# Side-chain edits in a minibinder against a Nocardioides limonene-1,2-epoxide hydrolase family protein

A tryptophan stands out among the strand residues that form this site on the target, a limonene-1,2-epoxide hydrolase family protein from Nocardioides. It shares the surface with aliphatic side chains, a cysteine, a threonine, histidines and aspartates.

Target sequence: MTDSTVVVRDFLSLLENGRAAEAVEMLTPDAQWRNTGLPTLRGRRMRRVLLDLERRHIRFRADMHHLAADGDVVLTDRTDFLRIGRWEASFWVCGTFHVRAGRIELWDDHYAMGNVLAGSLVGLAKMVTRR

Starting sequence of the 65-residue minibinder: MIVIKREDGSILIYVKGYLVFYKNGEWTNIKSPKKLSKKSKKKLLEVAKNPENYTDEEVEEILKA

This is the structural model for those sequences.
Amino acid sequence: MTDSTVVVRDFLSLLENGRAAEAVEMLTPDAQWRNTGLPTLRGRRMRRVLLDLERRHIRFRADMHHLAADGDVVLTDRTDFLRIGRWEASFWVCGTFHVRAGRIELWDDHYAMGNVLAGSLVGLAKMVTRR
Amino acid sequence: MIVIKREDGSILIYVKGYLVFYKNGEWTNIKSPKKLSKKSKKKLLEVAKNPENYTDEEVEEILKA
């Protein structure tokens, strides 16, 4: 029996290390990806988007502050970093994952709008100063 | 039910698809749809202090109040 927190940790680690092809194999066939304010991506579209983000050189990293499980549900408390070229944004994310039979069936991330705006402005400032 | 007490004193509670966040004396419902009532906010502090005293169903009812 695979610990749901290990599944989530491994999934995010694969995405962080540019191993999206392996990460998508950790999804159930009908997996759903939800992000606040965006349409839900599911199944093949979710897989396609994850692979495409890597192909387009959109880099992801997460600092995991807290991670706790109740059965098949994992609650995460993270600071996520997204890099596109020289632009990098960071923001707090509270996300839940639902794990079924050792695979992720739901990835549901929630963002505070103020944190997204602040992280975007910091990213823009960093891009300018890195020139 | 999952309760995370963060280092800055903020609290996250997840139960039955609901996610609520306490910071600076205020509760917010991160996972929409409804603003938390004054009654719910009062009871959520007790839930956070003593989560072992509540079932998931009881907390769901508190969130719906």

All structures and binding effects described here came from computation, not measurement.

In the starting complex, the binder's three strands lay against a patch that included target Val73, Leu75, Trp92 and Cys94. Binder Arg6 and Lys31 formed salt bridges with target Asp77 and Asp108, respectively. Each trial edited the best binder so far, called the parent sequence, and was compared with it.

## Trial 1: Arg6Asn

Under Arg6Asn, the predicted affinity moved sharply downward. On the binder's first strand, Arg6 had rested against target His66 and Trp92 while pairing with Asp77. The variant could not be placed reliably on the target, perhaps because asparagine has neither the charge nor the reach of arginine.

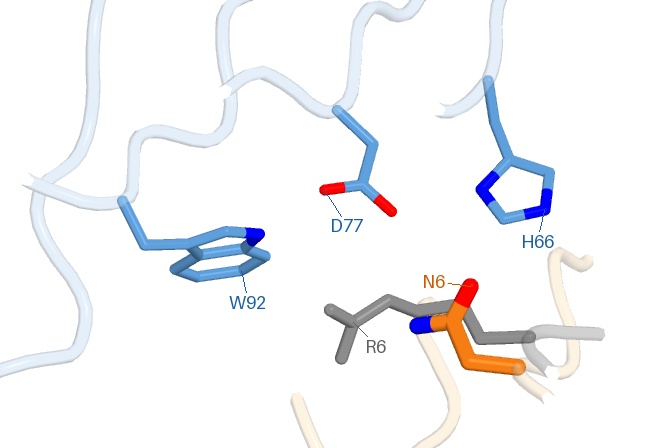
Arg6Asn is shown with the old side chain in gray, the new one in orange, and target His66, Asp77 and Trp92 in blue. Dashes in these pictures mark polar contacts in a single prediction; the description keeps to bonds found in a majority of the models.

## Trial 2: Arg6Glu

Our model estimated that Arg6Glu greatly diminished binding. No dependable complex emerged. Glutamate reversed the charge facing target Asp77, plausibly turning attraction into repulsion.

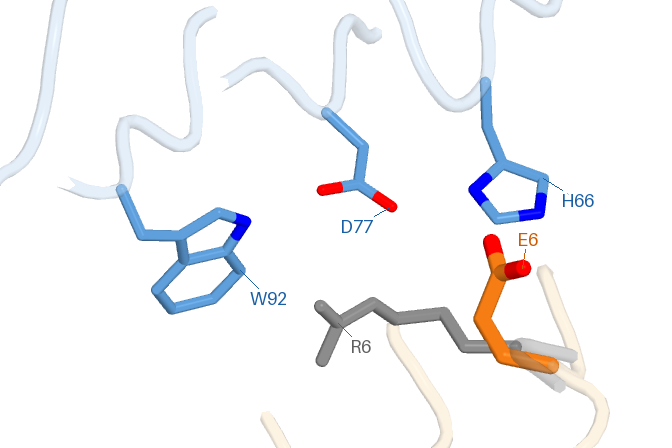
Arg6Glu is overlaid on the parent's pose beside target His66, Asp77 and Trp92.

## Trial 3: Ile4Glu/Asp56Asn

Ile4Glu/Asp56Asn amounted to a large downgrade in predicted binding. Binder Ile4, on the first strand, had contacted target His66, Ala68 and Leu75, while binder Asp56, on the second helix, sat near the like charge of target Asp70. The variant's placement was uncertain. A carboxylate on a largely nonpolar patch seemed the likelier cause, although neither edit was tested alone.

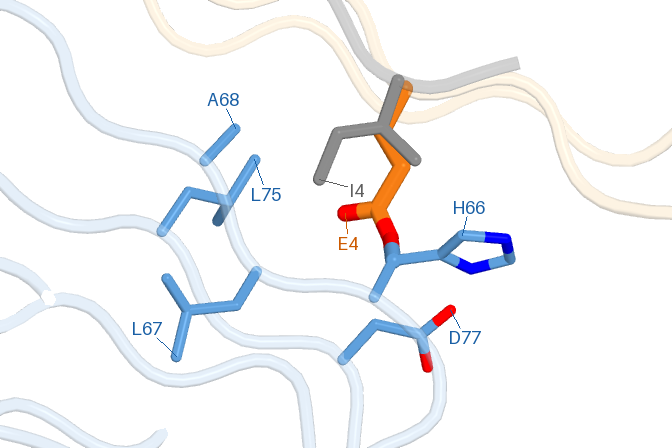
Ile4Glu is shown with target His66, Ala68, Leu75 and Asp77.

## Trial 4: Arg6His

For Arg6His, the computed binding verdict was strongly unfavorable. The binder had no well-defined position on the target. Histidine can stack with aromatic rings, but it is short and mostly neutral, and probably could not replace the salt bridge to target Asp77.

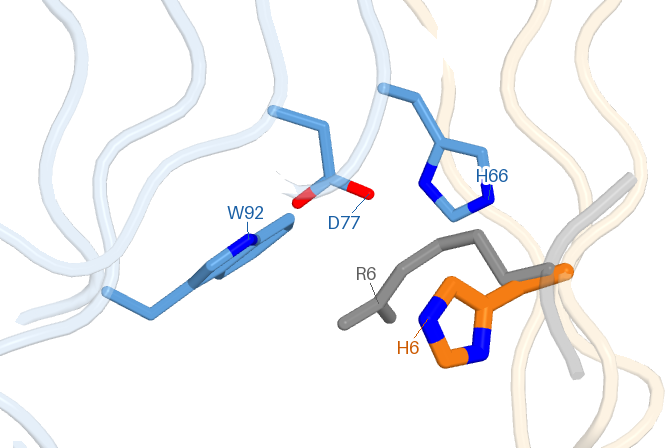
Arg6His is superimposed on the parent's pose near target His66, Asp77 and Trp92.

## Trial 5: Tyr14Lys

Carrying Tyr14Lys, the design was predicted to bind far more weakly than the parent sequence. On the binder's second strand, Tyr14 had covered target Val73 and Thr96 and hydrogen-bonded to His98. No trustworthy arrangement was found for the variant, suggesting that a flexible, charged chain substituted poorly for the ring.

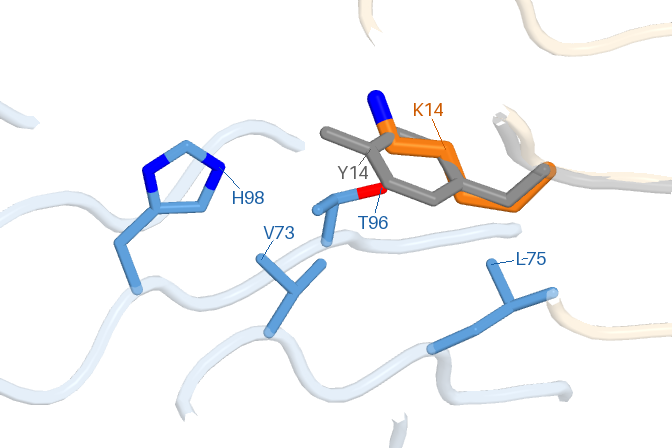
Tyr14Lys is shown with target Val73, Leu75, Thr96 and His98.

## Trial 6: Arg6Ser

Under Arg6Ser, the modelled affinity fell steeply. The binding geometry was unresolved, and serine was presumably too small to span target His66, Asp77 and Trp92. All four replacements of binder Arg6 were consistent with a need for a long, positively charged side chain.

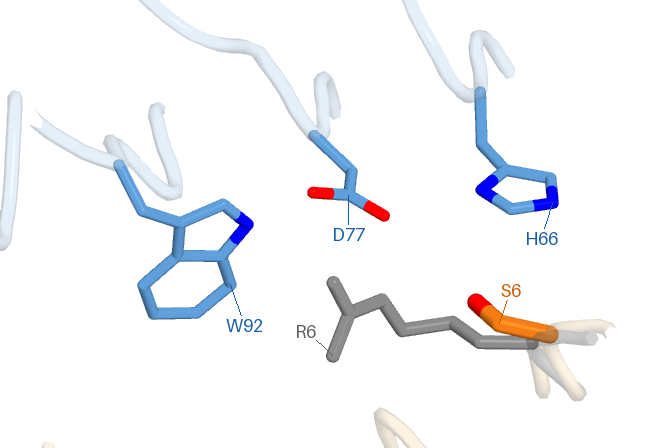
Arg6Ser is shown with target His66, Asp77 and Trp92.

## Trial 7: Leu63Ile

Our model estimated that Leu63Ile boosted binding, and the variant became the parent sequence. Neither side chain at this position on the second helix made lasting contact with the target. Elsewhere, binder Lys31 gained packing and a hydrogen bond with target Thr96 and no longer lay near the like charge of target Arg34. The benefit may have been indirect, but the contacts did not show how it arose.

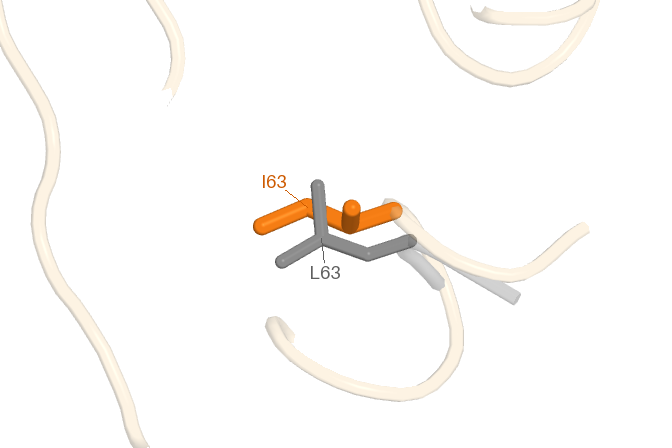
Leu63Ile is shown with no target residue near enough to be drawn.

## Trial 8: Phe21Trp

Phe21Trp represented a major downgrade in computed binding. On the binder's third strand, the larger ring kept phenylalanine's contact with target Trp92 and also reached Met113. However, binder Lys31 lost its hold on target Thr96 and again lay near target Arg34. The added bulk may have shifted the binder at the expense of these polar interactions.

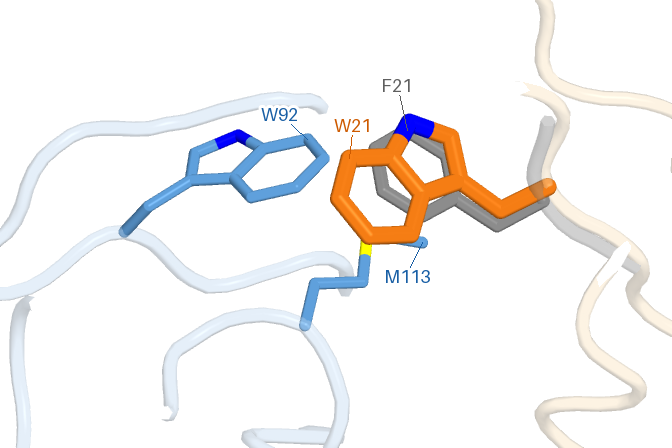
Phe21Trp is shown with target Trp92 and Met113.

## Trial 9: Met1Leu/Asp56Tyr

For Met1Leu/Asp56Tyr, the predicted effect on binding was highly unfavorable. The binder's first residue kept its backbone hydrogen bond to target Asp70, which the new tyrosine only grazed, and binder Lys31 lost contact with target Thr96. Removing the like charge at binder position 56 thus did not guarantee a gain, though the loss could not be assigned to either edit.

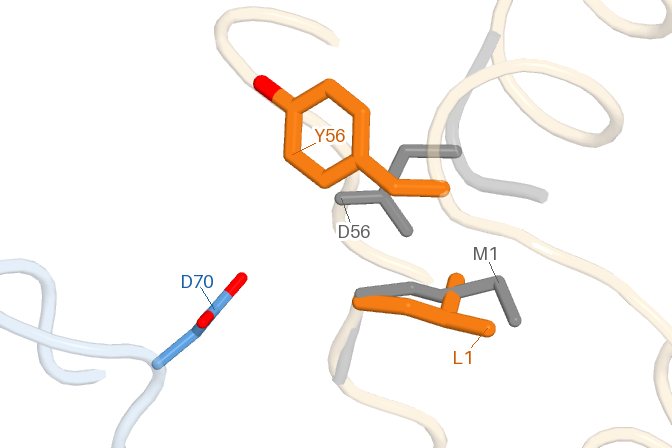
Met1Leu/Asp56Tyr is shown with target Asp70.

## Trial 10: Leu19Arg

Carrying Leu19Arg, the design was expected to be a much weaker binder than the parent sequence. Binder Leu19, on the third strand, had sat against target Leu75 and Cys94. The variant had no reliable bound arrangement, plausibly because burying a charge against these nonpolar residues is costly.

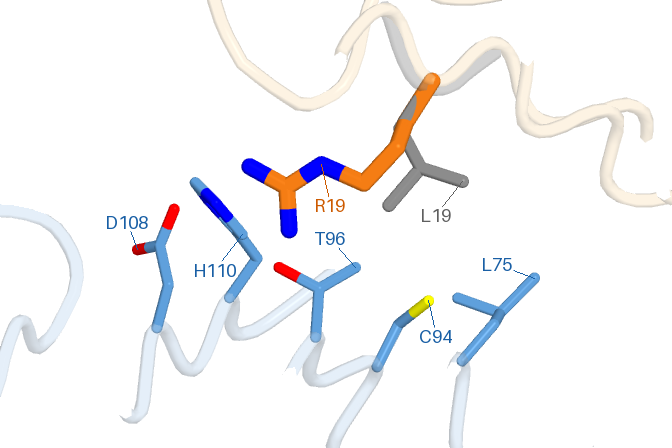
Leu19Arg is overlaid on the parent's pose with target Leu75, Cys94, Thr96, Asp108 and His110.

## Trial 11: Ile30Leu

Under Ile30Leu, the predicted affinity moved upward, and the edit was carried forward. Isoleucine in this binder loop had contacted target His110. Leucine kept that contact, reached target Cys94 and added a backbone hydrogen bond to His110. Moving the side-chain branch one carbon outward may have let the loop settle closer to the target.

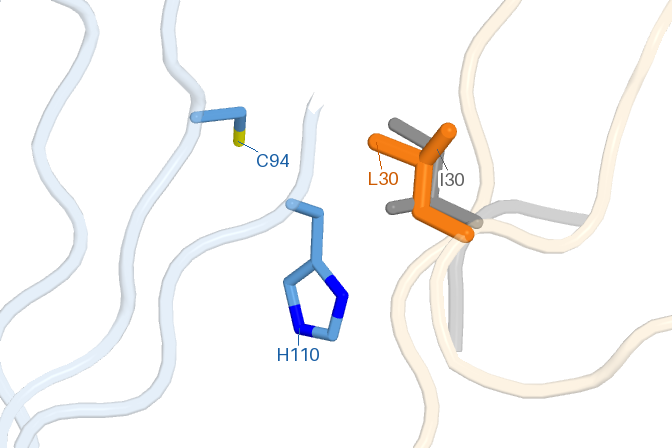
Ile30Leu is shown with target Cys94 and His110.

## Trial 12: Phe21Leu/Asp56Arg

Our model estimated that Phe21Leu/Asp56Arg strengthened binding, and both edits entered the parent sequence. Binder Leu21 still lay against target Trp92, while binder Arg56 replaced a like-charge pairing with a salt bridge to target Asp70. Binder Tyr14 also gained contact with that aspartate. The charge reversal offered a ready explanation, but its contribution was not separated from that of the leucine.

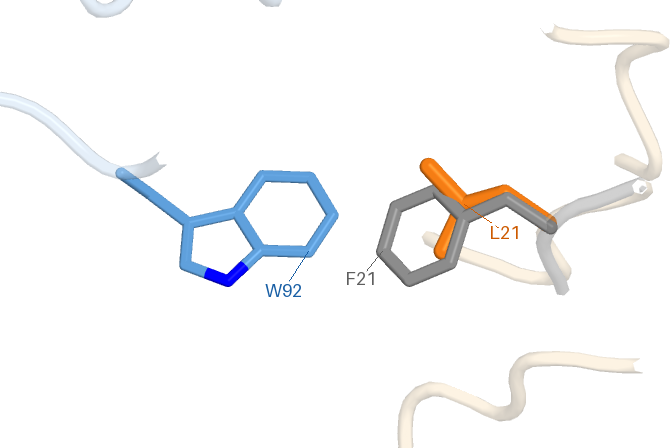
Phe21Leu is shown with target Trp92.

## Trial 13: Lys31Tyr

Lys31Tyr was a severe downgrade in modelled binding. From its loop, binder Lys31 had hydrogen-bonded to target Thr96 and His110 and paired with Asp108. Tyrosine kept the Thr96 hydrogen bond and still touched His110, but lost the salt bridge, the His110 hydrogen bond and the packing against Thr96. Lysine's charged tip appeared better suited to this polar cluster.

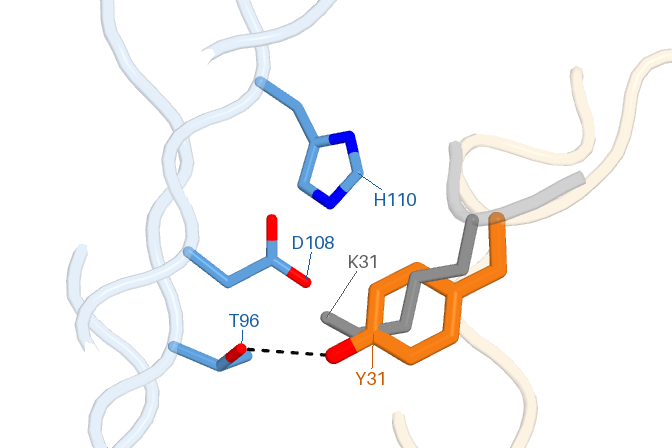
Lys31Tyr is shown with target Thr96, Asp108 and His110.

## Trial 14: Lys5Glu/Leu19Ser

For Lys5Glu/Leu19Ser, the computed verdict on binding was very unfavorable. Binder Lys5, on the first strand, had only brushed target His66, whereas binder Leu19 had covered target Leu75 and Cys94. The variant could not be positioned with certainty. Loss of that nonpolar cover would agree with the Leu19Arg result, although the added glutamate may also have contributed.

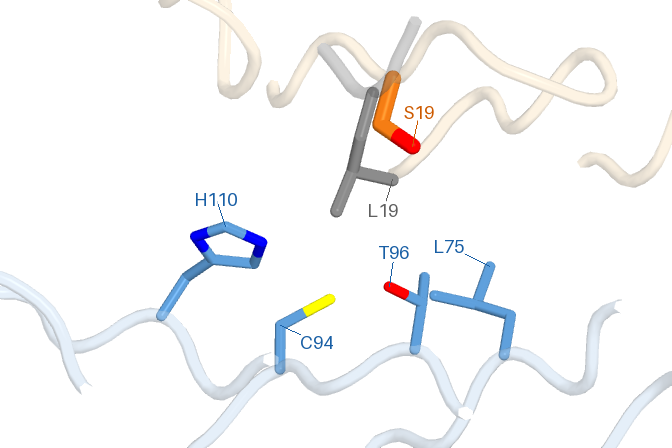
Leu19Ser is superimposed on the parent's pose with target Leu75, Cys94, Thr96 and His110.

## Trial 15: Ile2Gln

Carrying Ile2Gln, the design was predicted to bind much less tightly than the parent sequence. On the binder's first strand, Ile2 had spanned target Ala68, Ala69, Asp70 and Leu75. Glutamine packed against Ala68 alone and hydrogen-bonded to the backbone of Ala69. The new bond apparently did not repay the lost hydrophobic contact.

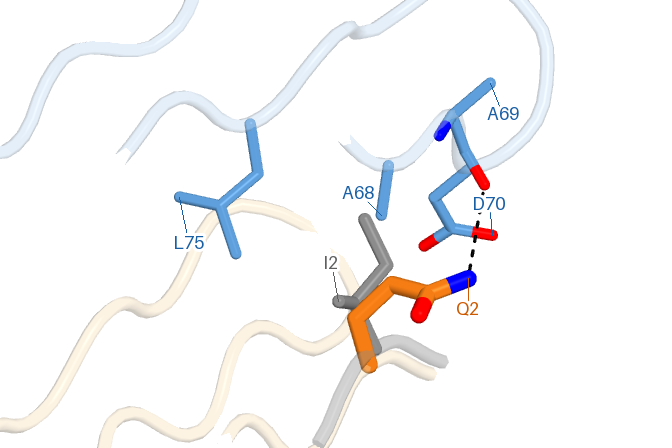
Ile2Gln is shown with target Ala68, Ala69, Asp70 and Leu75.

## Trial 16: Tyr14Lys

Under Tyr14Lys, now made in the updated parent sequence, the computed affinity again dropped sharply. This time the complex was interpretable: lysine retained contact with target Val73 and Thr96 but not Asp70. Binder Lys31 lost its hydrogen bonds to target Thr96 and His110 and lay near target Arg34, suggesting that the edit also disturbed the loop's interactions.

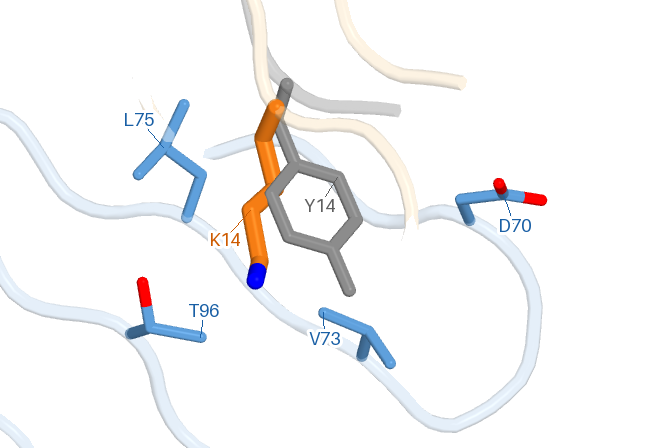
Tyr14Lys is shown with target Asp70, Val73, Leu75 and Thr96.

## Trial 17: Ile4Tyr/Tyr14Leu

Our model estimated that Ile4Tyr/Tyr14Leu greatly reduced binding. Binder Tyr4 gained a hydrogen bond to target Asp77 but gave up contact with Leu75, and binder Leu14 reached only target Val73. Binder Leu12 and Leu19 also parted from target Trp92 and Leu75, respectively. Together, the edits seemed to loosen packing across the sheet.

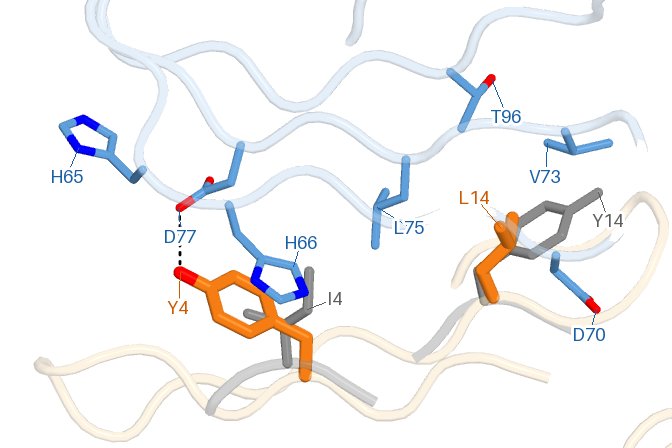
Ile4Tyr/Tyr14Leu is shown with target His66, Asp70, Val73, Leu75, Asp77 and Thr96.

## Trial 18: Leu30Glu

Leu30Glu amounted to a steep downgrade in predicted binding. Binder Leu30 had rested against target Cys94 and His110, and the variant yielded no convincing complex. A carboxylate was probably ill suited to a position that had supplied nonpolar packing.

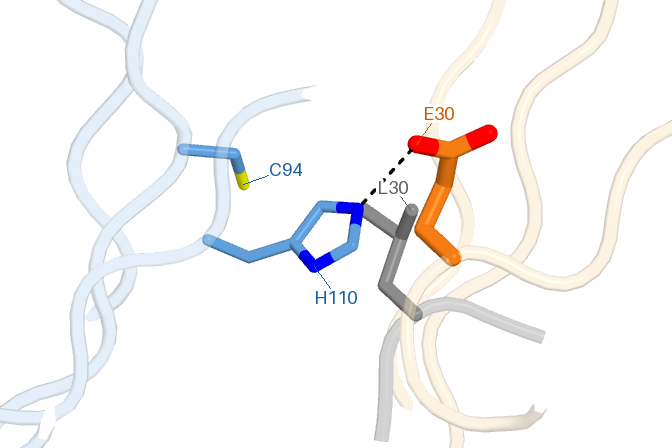
Leu30Glu is shown with target Cys94 and His110.

## Trial 19: Leu30Thr

For Leu30Thr, the modelled binding verdict was strongly unfavorable. Threonine only skimmed target His110, losing both the backbone hydrogen bond and the contact with target Cys94. Binder Tyr14 and Lys31 also disengaged from target Asp70 and Thr96, respectively. The shorter, more polar side chain probably could not fill leucine's space.

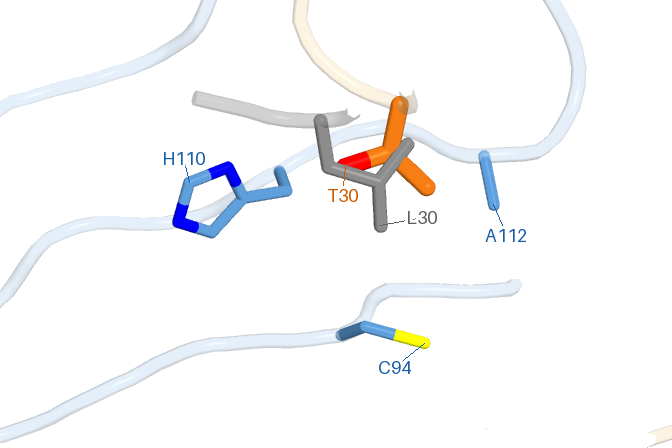
Leu30Thr is shown with target Cys94, His110 and Ala112.

## Phe21Leu/Ile30Leu/Asp56Arg/Leu63Ile

The best design overall carried Phe21Leu/Ile30Leu/Asp56Arg/Leu63Ile. It was predicted to bind far better than the starting sequence, and its interface was modelled with confidence.

Final sequence: MIVIKREDGSILIYVKGYLVLYKNGEWTNLKSPKKLSKKSKKKLLEVAKNPENYTREEVEEIIKA

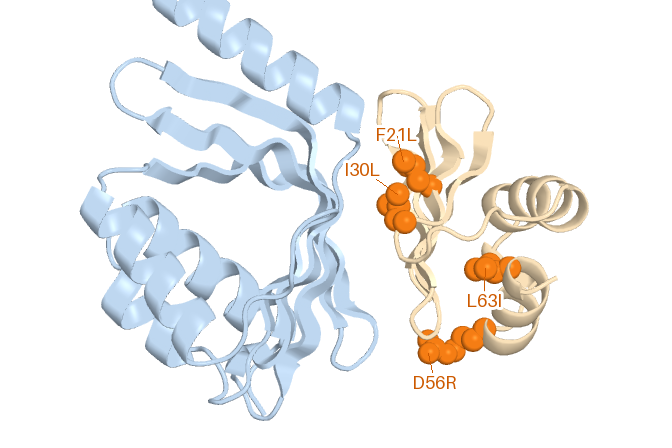
The final complex is shown with the target in pale blue, the binder in pale orange, and the side chains that differ from the start as orange spheres.

## What the target wants from a binder

The predictions favored a hydrophobic binder face over target Ala68, Val73, Leu75, Trp92 and Cys94, supplied by binder Ile2, Ile4, Leu12, Tyr14, Leu19 and Leu21. Shape appeared to matter as well. Leucine at binder position 30 suited target Cys94 and His110 better than its isomer did, while isoleucine was preferred at position 63, away from direct contact.

Around that face, the predictions favored long, positive side chains opposite the target's aspartates: binder Arg6 with target Asp77, binder Lys31 with target Asp108 and, on the evidence of a paired edit only, binder Arg56 with target Asp70.

They disfavored every tested replacement of binder Arg6, Tyr14 or Lys31, tryptophan at position 21, and variants with polar or charged residues at positions 2, 4, 19 or 30, although position 4 was edited only in pairs. Variants that gained a hydrogen bond while surrendering nonpolar packing were predicted to bind much more weakly.